# Fitting a helical minibinder to the phage PhiH1 repressor

This site on the phage PhiH1 repressor protein, from Natrialbaceae, mixes exposed nonpolar side chains with acidic and basic ones. A binder must cover the greasy surface without stranding nearby charges away from water. Here a 90-residue minibinder faces that problem.

Target sequence: MRTHASWMSKNDDRILEYLAHHGPQRALELRSALADRSAALDFRPMYLQKRLEILADAGLVSYDGLKYDVSSRGRAYLAGEFDASTLSRRRSS

Starting binder: NLSPEAQKILQKYIKIAKKITAAQFKDLIKRNPEKGKRIELYKKGFARNMLEYEAQKLQKKGKSLKEIAKKLKKTVIKLAKYNAKFLAEQ

The predicted pose of the binder on its target:
Amino acid sequence: MRTHASWMSKNDDRILEYLAHHGPQRALELRSALADRSAALDFRPMYLQKRLEILADAGLVSYDGLKYDVSSRGRAYLAGEFDASTLSRRRSS
Amino acid sequence: NLSPEAQKILQKYIKIAKKITAAQFKDLIKRNPEKGKRIELYKKGFARNMLEYEAQKLQKKGKSLKEIAKKLKKTVIKLAKYNAKFLAEQ
């Protein structure tokens, strides 16, 4: 079972899950793909970018200058093997 | 799939957005070079992606080059405001 940090949105789980299943994505590719899956995931581009940056600062997502991907820590979080409640949103990698 | 003319407009505003972003993040980079450079990279990448998205969207809607340029200018301003708000919280 996953343990959320207080700063996490439930939308973060959907973002991490998509990246884990589909591999690295550009932010706008990710936005479009999430919107295609559900109207509830039709995020504004600025909102999605904010979540991706927060997740990257927490070490749950990686960014290579073009694409975002789930990190090893992000995969452990999704599997219930990492407790995100101990992280701050400003944590850097 | 942007026309050559729309692509020129897009590249102009990408260049402007990147310059503004670099100027905005100078002090954060001084205080914390690793964090500052990493976040600057995120913000520059996002600026390129947003401007590309907006240009492609308007071209698909049949908007004029003038309308595309106006929207991209507004988008650069919004990105700068977003960055300023982010920086105030650092």
């Amino acid at each position: 079972m996953r343990t959320h940090a207080s700063w996490m949105s439930k939308n973060d789980d959907r973002i991490l899950e998509y990246l884990a299943h589909h591999g690295p994505q550009r932010a706008l590719e990710l936005r479009s793909a999430l919107a295609d899956r559900s109207a509830a995931l039709d995020f504004r581009p600025m909102y999605l970018q904010k979540r991706l940056e927060i997740l990257a600062d927490a070490g749950l997502v990686s960014y290579d200058g073009l694409k975002y991907d789930v990190s090893s820590r992000g995969r452990a979080y999704l599997a219930g093997e990492f407790d995100a409640s101990t992280l701050s949103r400003r944590r850097s990698s | 799939n942007l026309s050559p003319e729309a692509q020129k407009i897009l590249q102009k505003y990408i260049k402007i957005a990147k310059k503004i972003t670099a100027a905005q993040f100078k002090d954060l980079i001084k205080r914390n070079p690793e964090k500052g450079k990493r976040i600057e990279l995120y913000k520059k990448g996002f600026a390129r992606n947003m401007l590309e998205y907006e240009a492609q969207k308007l071209q698909k809607k049949g908007k004029s080059l003038k309308e595309i340029a106006k929207k991209l200018k507004k988008t650069v301003i919004k990105l700068a405001k977003y960055n300023a708000k982010f920086l105030a919280e650092q």

All structures and outcomes here are computed predictions, with nothing measured at the bench.

The binder's second helix makes most of the starting contacts. Its R38 and K43 pair with target D57 and E53, its F46 lies against target P45, M46 and Q49, and its N49 and Y53 meet target L28. Each candidate is made from and compared with the reference, the best design so far. Residues belong to the binder unless marked as the target's.

## Candidate 1

K to R at position 43, with A to E at position 84, seems to help predicted binding greatly. R43 keeps the salt bridge to target E53, while position 84, in the third helix, has no steady contact before or after. Y42 gains a hydrogen bond to target D57, and F46 reaches target A27 and L28. Arginine may seat the helix better, but neither mutation is tested alone. Both carry forward.

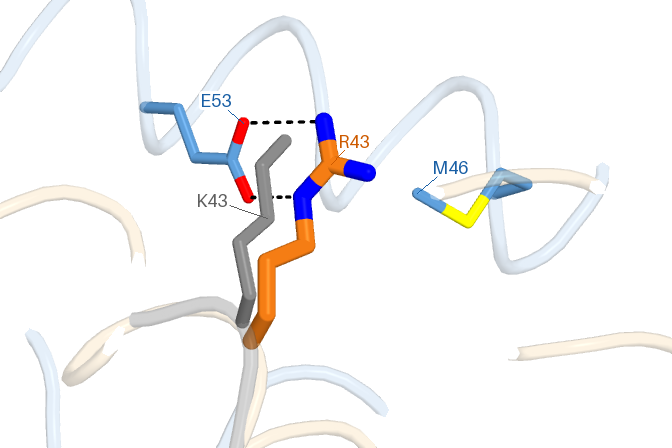
K to R at position 43, with the old side chain gray, the new one orange, and target M46 and E53 blue. Dashes in these pictures mark polar contacts in a single prediction; the text counts only contacts that most of the models share.

## Candidate 2

Once K to S at position 78 is in the sequence, predicted affinity is far lower. K78, in the third helix, has no steady contact, and serine only grazes target M46. N49 loses its hydrogen bonds to the backbone of target A27 and L28, though the local contacts do not explain why.

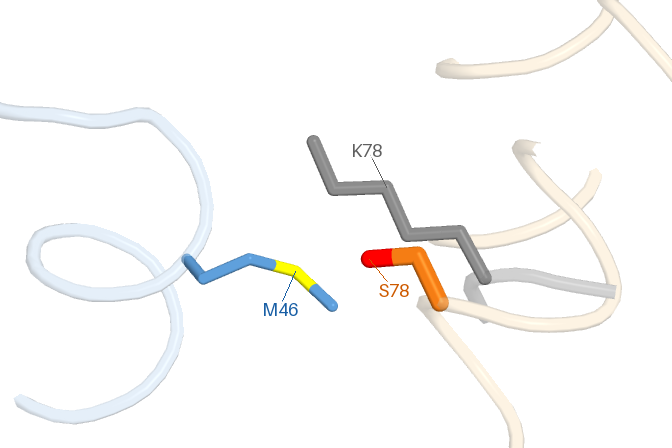
K to S at position 78, with target M46.

## Candidate 3

The mutant with G to S at position 45 and M to V at position 50 is expected to bind less avidly than the reference. The binder sits differently: position 45 brushes target L28 instead of Y63 and G65, and position 50 moves from target L28 to M46. Either mutation could be responsible.

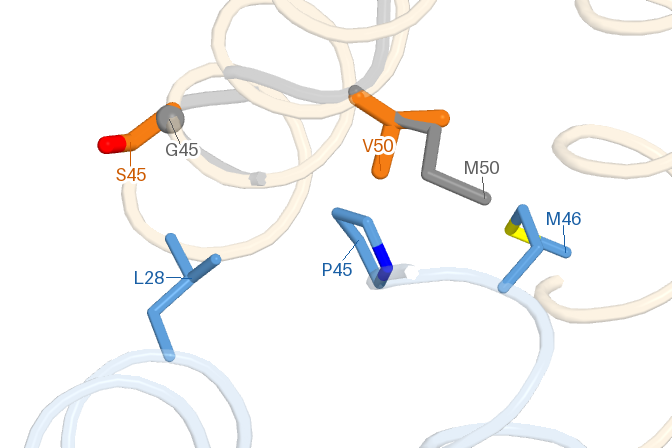
M to V at position 50 and G to S at position 45, with the old binder overlaid on the new pose beside target L28, P45 and M46.

## Candidate 4

Y to R at position 53 seems to hurt predicted binding badly. Tyrosine rests on target L28, whereas the mutant cannot be placed reliably. A flexible, charged side chain probably covers leucine less well than a ring does.

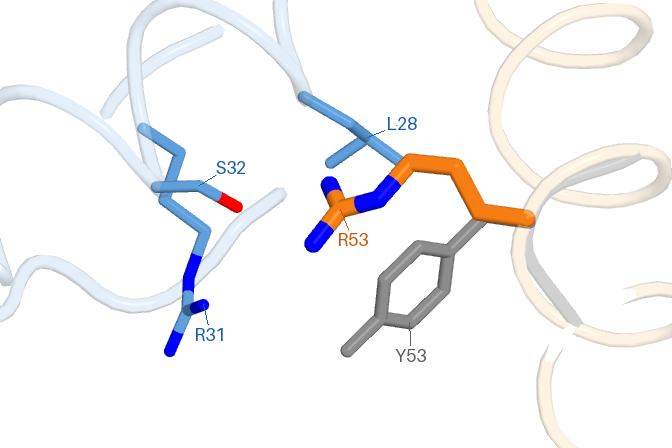
Y to R at position 53, overlaid on the earlier pose, with target L28, R31 and S32.

## Candidate 5

With N to W at position 49, modelled affinity is higher. Asparagine touches target R26 and L28 and hydrogen-bonds to the target backbone. Tryptophan instead nestles among target A27, L28, R31, P45 and L48 and hydrogen-bonds to target Q49. The binder shifts, bringing M50 onto target M46 and Y53 onto target R31. Broader nonpolar burial probably outweighs the lost backbone bonds. This becomes the reference.

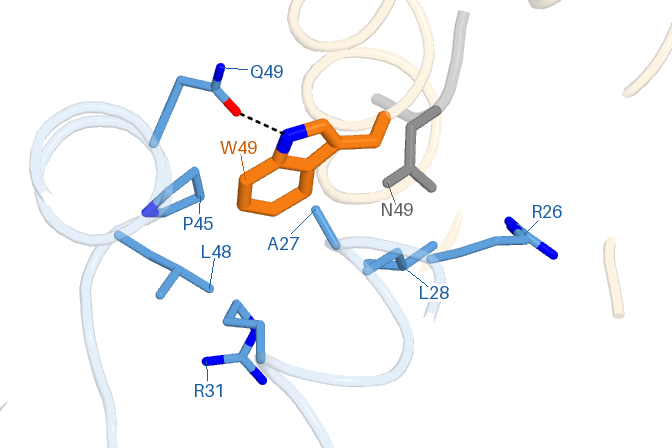
N to W at position 49, with target A27, L28, R31, P45, L48 and Q49.

## Candidate 6

The mutant with W to D at position 49 and K to E at position 78 is predicted to bind less avidly. Aspartate trades the ring's broad packing for a salt bridge to target R26. K78, which now rests on target M46, loses that contact as glutamate. Both remove packing, so either could contribute.

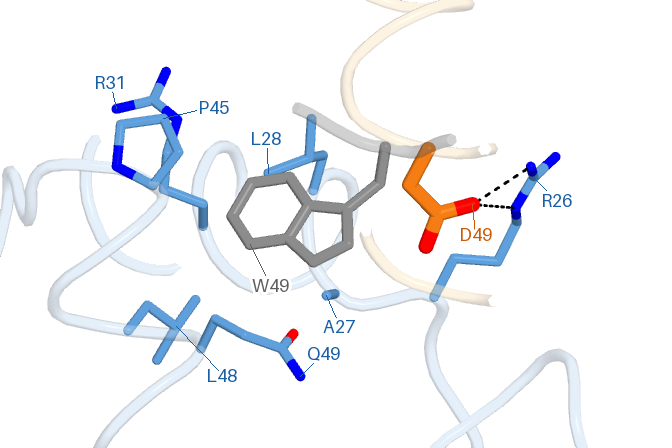
W to D at position 49, with target R26, L28, R31 and P45.

## Candidate 7

Y to R at position 42 seems to matter little for predicted binding. Arginine keeps tyrosine's packing against target E53, A56 and Y63, adds target Y68, and forms salt bridges to target E53 and D57. However, R38 loses its own bridge to target D57, so gains and losses may cancel. The reference keeps tyrosine.

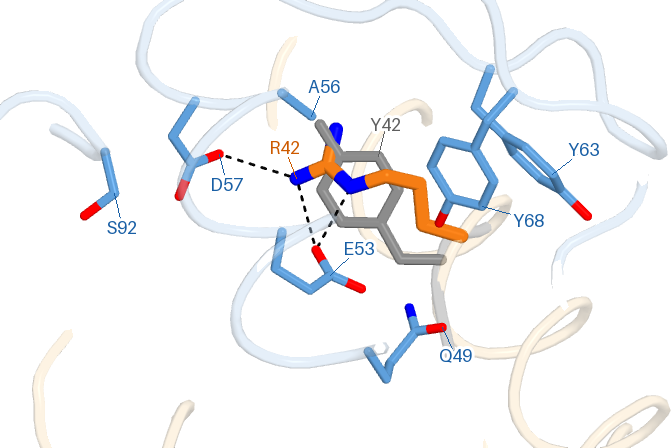
Y to R at position 42, with target E53, A56, D57, Y63 and Y68.

## Candidate 8

Once R to W at position 38 and Q to Y at position 56 are in place, computed affinity is much lower. Y56 settles onto target L28, but W38 gives up the salt bridge to target D57 and only skims target Y63. Y42, R43 and M50 also lose contacts. This pair alone cannot show which mutation is costly.

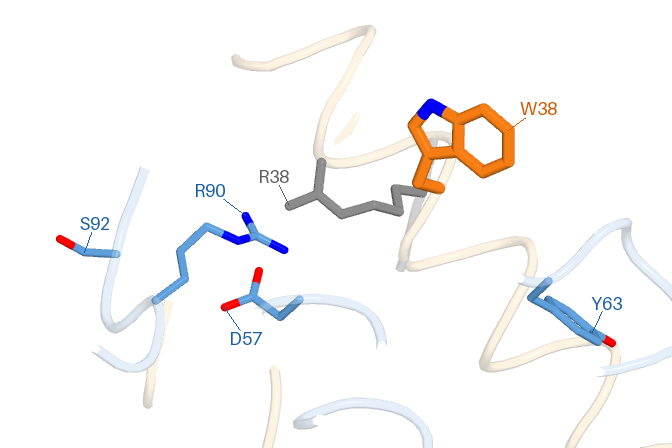
R to W at position 38, with target D57 and Y63.

## Candidate 9

The mutant with F to N at position 46 and E to Q at position 52 is expected to bind far less avidly. It lacks both the ring against target P45, M46 and Q49 and the charge paired with target R26. No dependable binding arrangement emerges, and the two effects cannot be separated here.

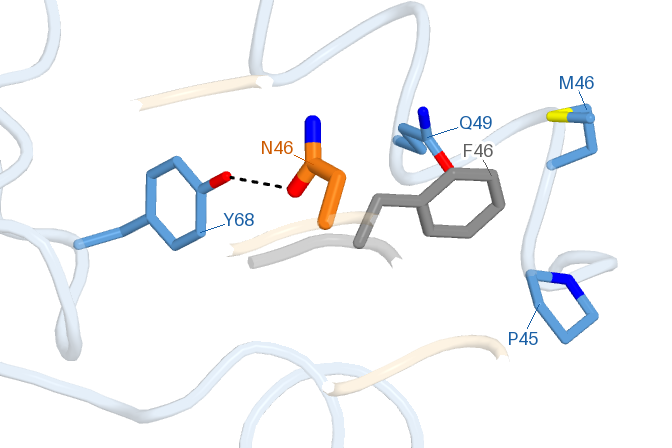
F to N at position 46, with target P45, M46 and Q49.

## Candidate 10

F to I at position 46 seems to hurt predicted binding severely, again leaving the binder's placement uncertain. Isoleucine is also hydrophobic, so the surface at target P45, M46 and Q49 probably needs the reach or flat shape of phenylalanine.

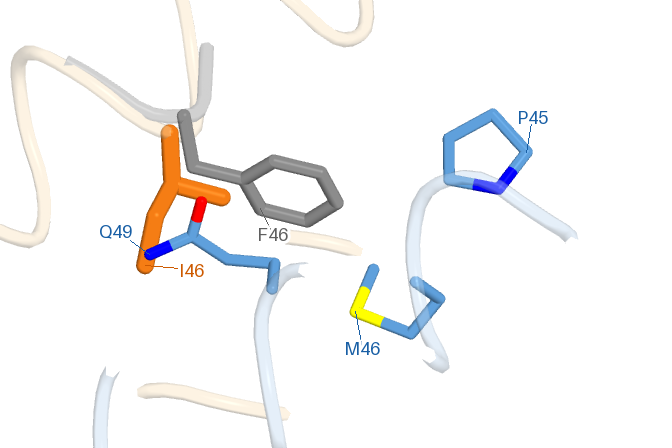
F to I at position 46, with target P45, M46 and Q49.

## Candidate 11

With Y to R at position 42 and W to F at position 49, predicted affinity is essentially unchanged. R42 behaves as in candidate 7. F49 packs against the same target residues as tryptophan without bonding to target Q49, suggesting that ring packing matters more than that hydrogen bond. Neither mutation is kept.

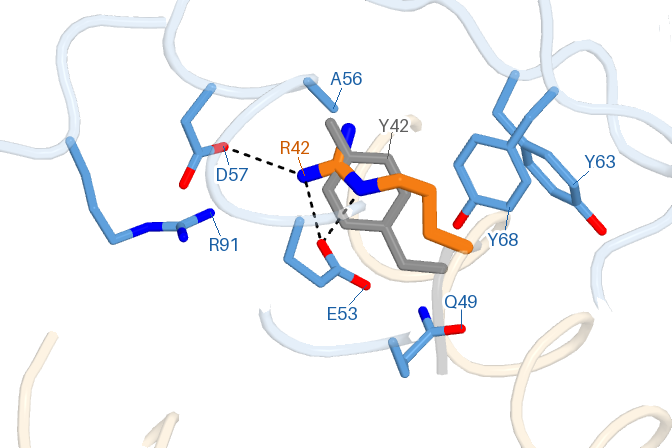
Y to R at position 42, with target E53, D57, Y63 and Y68.

## Candidate 12

The mutant with only W to D at position 49 is predicted to bind less avidly. Aspartate again pairs with target R26, while the binder shifts and M50, E52 and Y53 lose packing. The mutation at position 78 is therefore not needed for a decline like that of candidate 6.

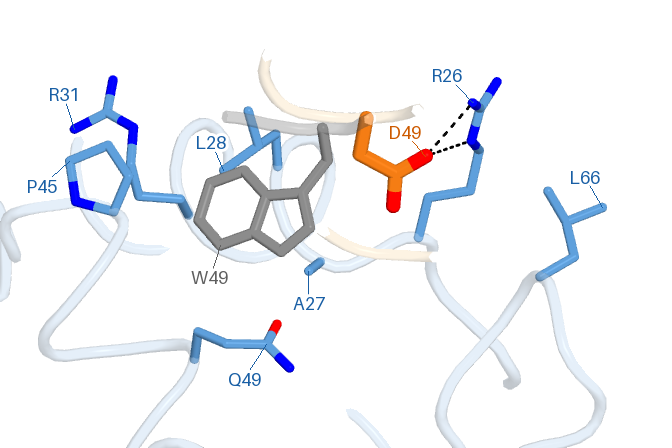
W to D at position 49, with target R26, A27, L28 and R31.

## Candidate 13

E to I at position 52 makes little apparent difference to predicted binding. Isoleucine still leans on target L28 but cannot pair with target R26. That salt bridge may be worth little, as is common when water competes for the charges. The reference stands.

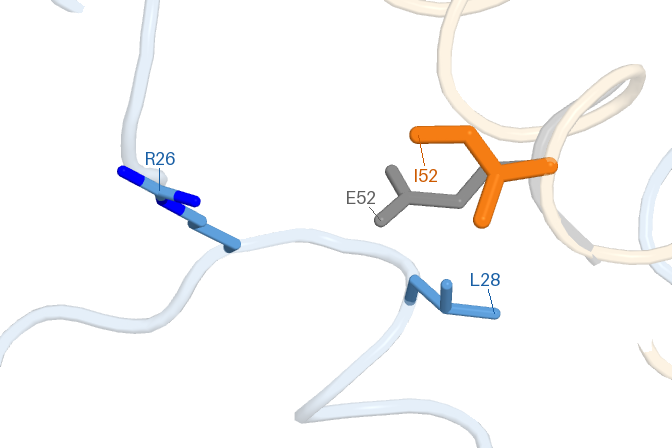
E to I at position 52, with target R26 and L28.

## Candidate 14

Once W to E at position 49 is in the sequence, modelled affinity is far lower. Glutamate pairs with target R26 and bonds to the backbone of target L28, but most of the ring's packing disappears, as does the bond from Y42 to target D57. Polar contacts again appear to be poor substitutes for a ring here.

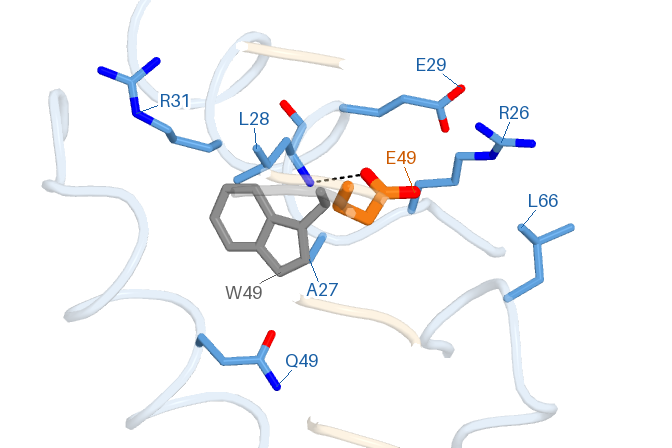
W to E at position 49, with target R26, L28 and R31.

## Candidate 15

The mutant with I to Y at position 39 and E to R at position 52 is expected to bind much as the reference does. Where isoleucine only grazes target D57, tyrosine hydrogen-bonds to it and also meets target E53. R52 stays on target L28 but loses the bridge to target R26. The effects may be small or offsetting, and neither mutation is kept.

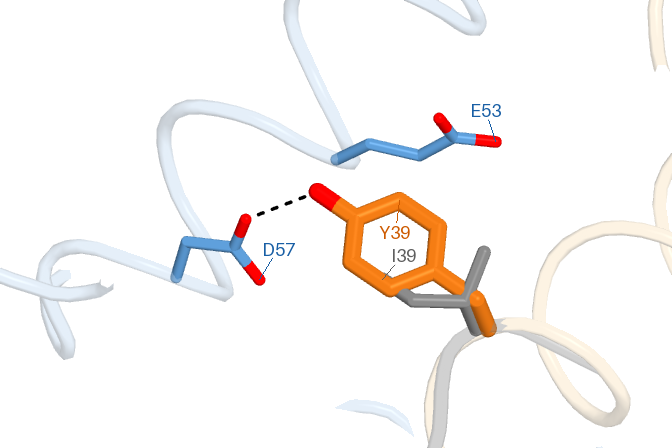
I to Y at position 39, with target E53 and D57.

## Candidate 16

Q to M at position 56 seems not to matter for predicted binding. Both side chains merely brush target L28, so the added hydrophobicity probably buries little. Glutamine stays.

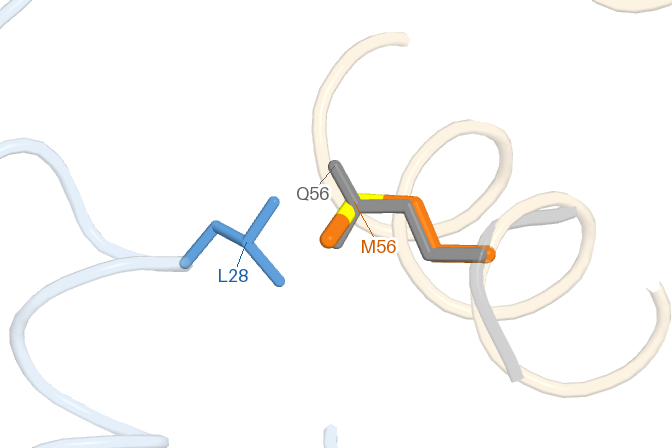
Q to M at position 56, with target L28.

## Candidate 17

With Q to R at position 56 and K to G at position 78, computed affinity is about the same. R56 packs against target L28 and Y82 reaches target K50, while positions 50 and 78 let go of target M46. These exchanges may balance, and the reference stands.

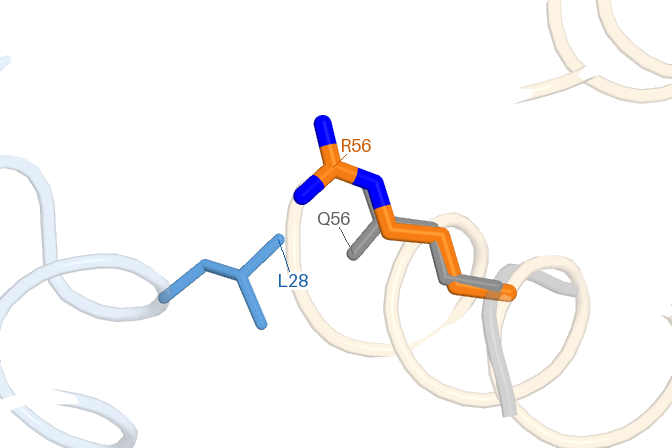
Q to R at position 56, with target L28.

## Candidate 18

The mutant with R to E at position 43 and E to K at position 52 is predicted to bind far less avidly. Both reverse a salt-bridging charge, opposite target E53 and R26 respectively, and no reliable placement results. Since position 52 accepts arginine in candidate 15, repulsion between E43 and target E53 is the likelier cause, though it is not isolated.

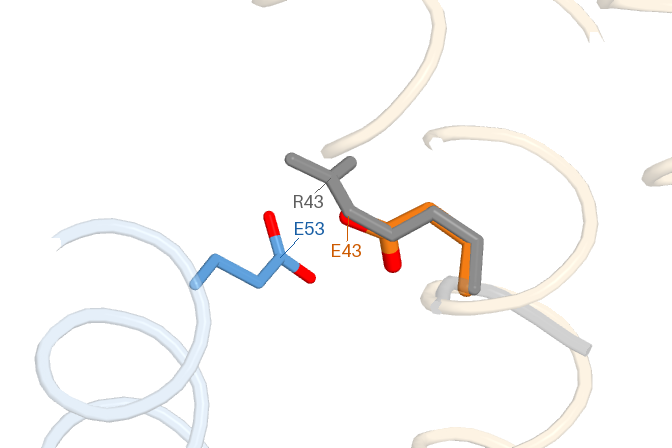
R to E at position 43, overlaid on the earlier pose, with target E53.

## Candidate 19

R to W at position 38 alone seems to leave predicted binding about the same, and is not kept. W38 only skims target Y63, and both positions 38 and 42 lose their polar links to target D57. Those links appear dispensable, so the drop in candidate 8 probably reflects Y56 or the combination.

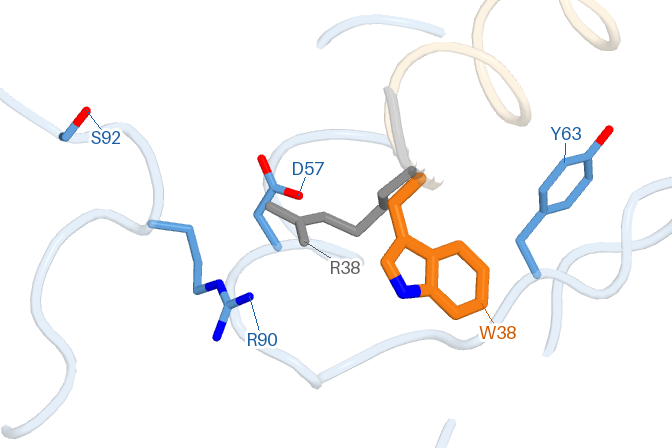
R to W at position 38, with target D57, Y63, R90 and S92.

## What this target wants

The best design is candidate 5, predicted to bind far better than the start. It carries K to R at position 43, N to W at position 49 and A to E at position 84.

Final binder: NLSPEAQKILQKYIKIAKKITAAQFKDLIKRNPEKGKRIELYRKGFARWMLEYEAQKLQKKGKSLKEIAKKLKKTVIKLAKYNEKFLAEQ

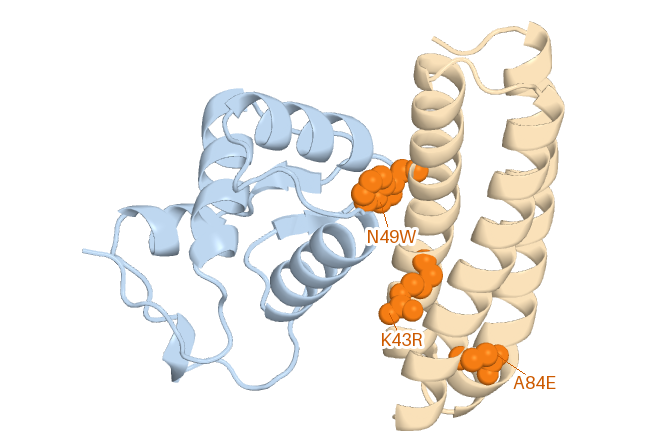
The final complex, with the target pale blue, the binder pale orange and the mutated side chains as orange spheres.

The predictions favor an aromatic face on the binder's second helix: phenylalanine at 46 against target P45 and M46, tryptophan or phenylalanine at 49 among target A27, L28, R31, P45 and L48, and tyrosine at 53 over target L28. Near target E53, they favor a positive side chain at 43, arginine in the best design, and accept tyrosine or arginine at 42.

Positions 38 and 52 are more forgiving, as each can lose its salt bridge at little predicted cost. Serine at 78, tyrosine at 56 alongside W38, and S45 paired with V50 all warrant caution. Above all, the predictions argue against acids at 49, against replacing the rings at 46 and 53, and probably against a negative charge at 43.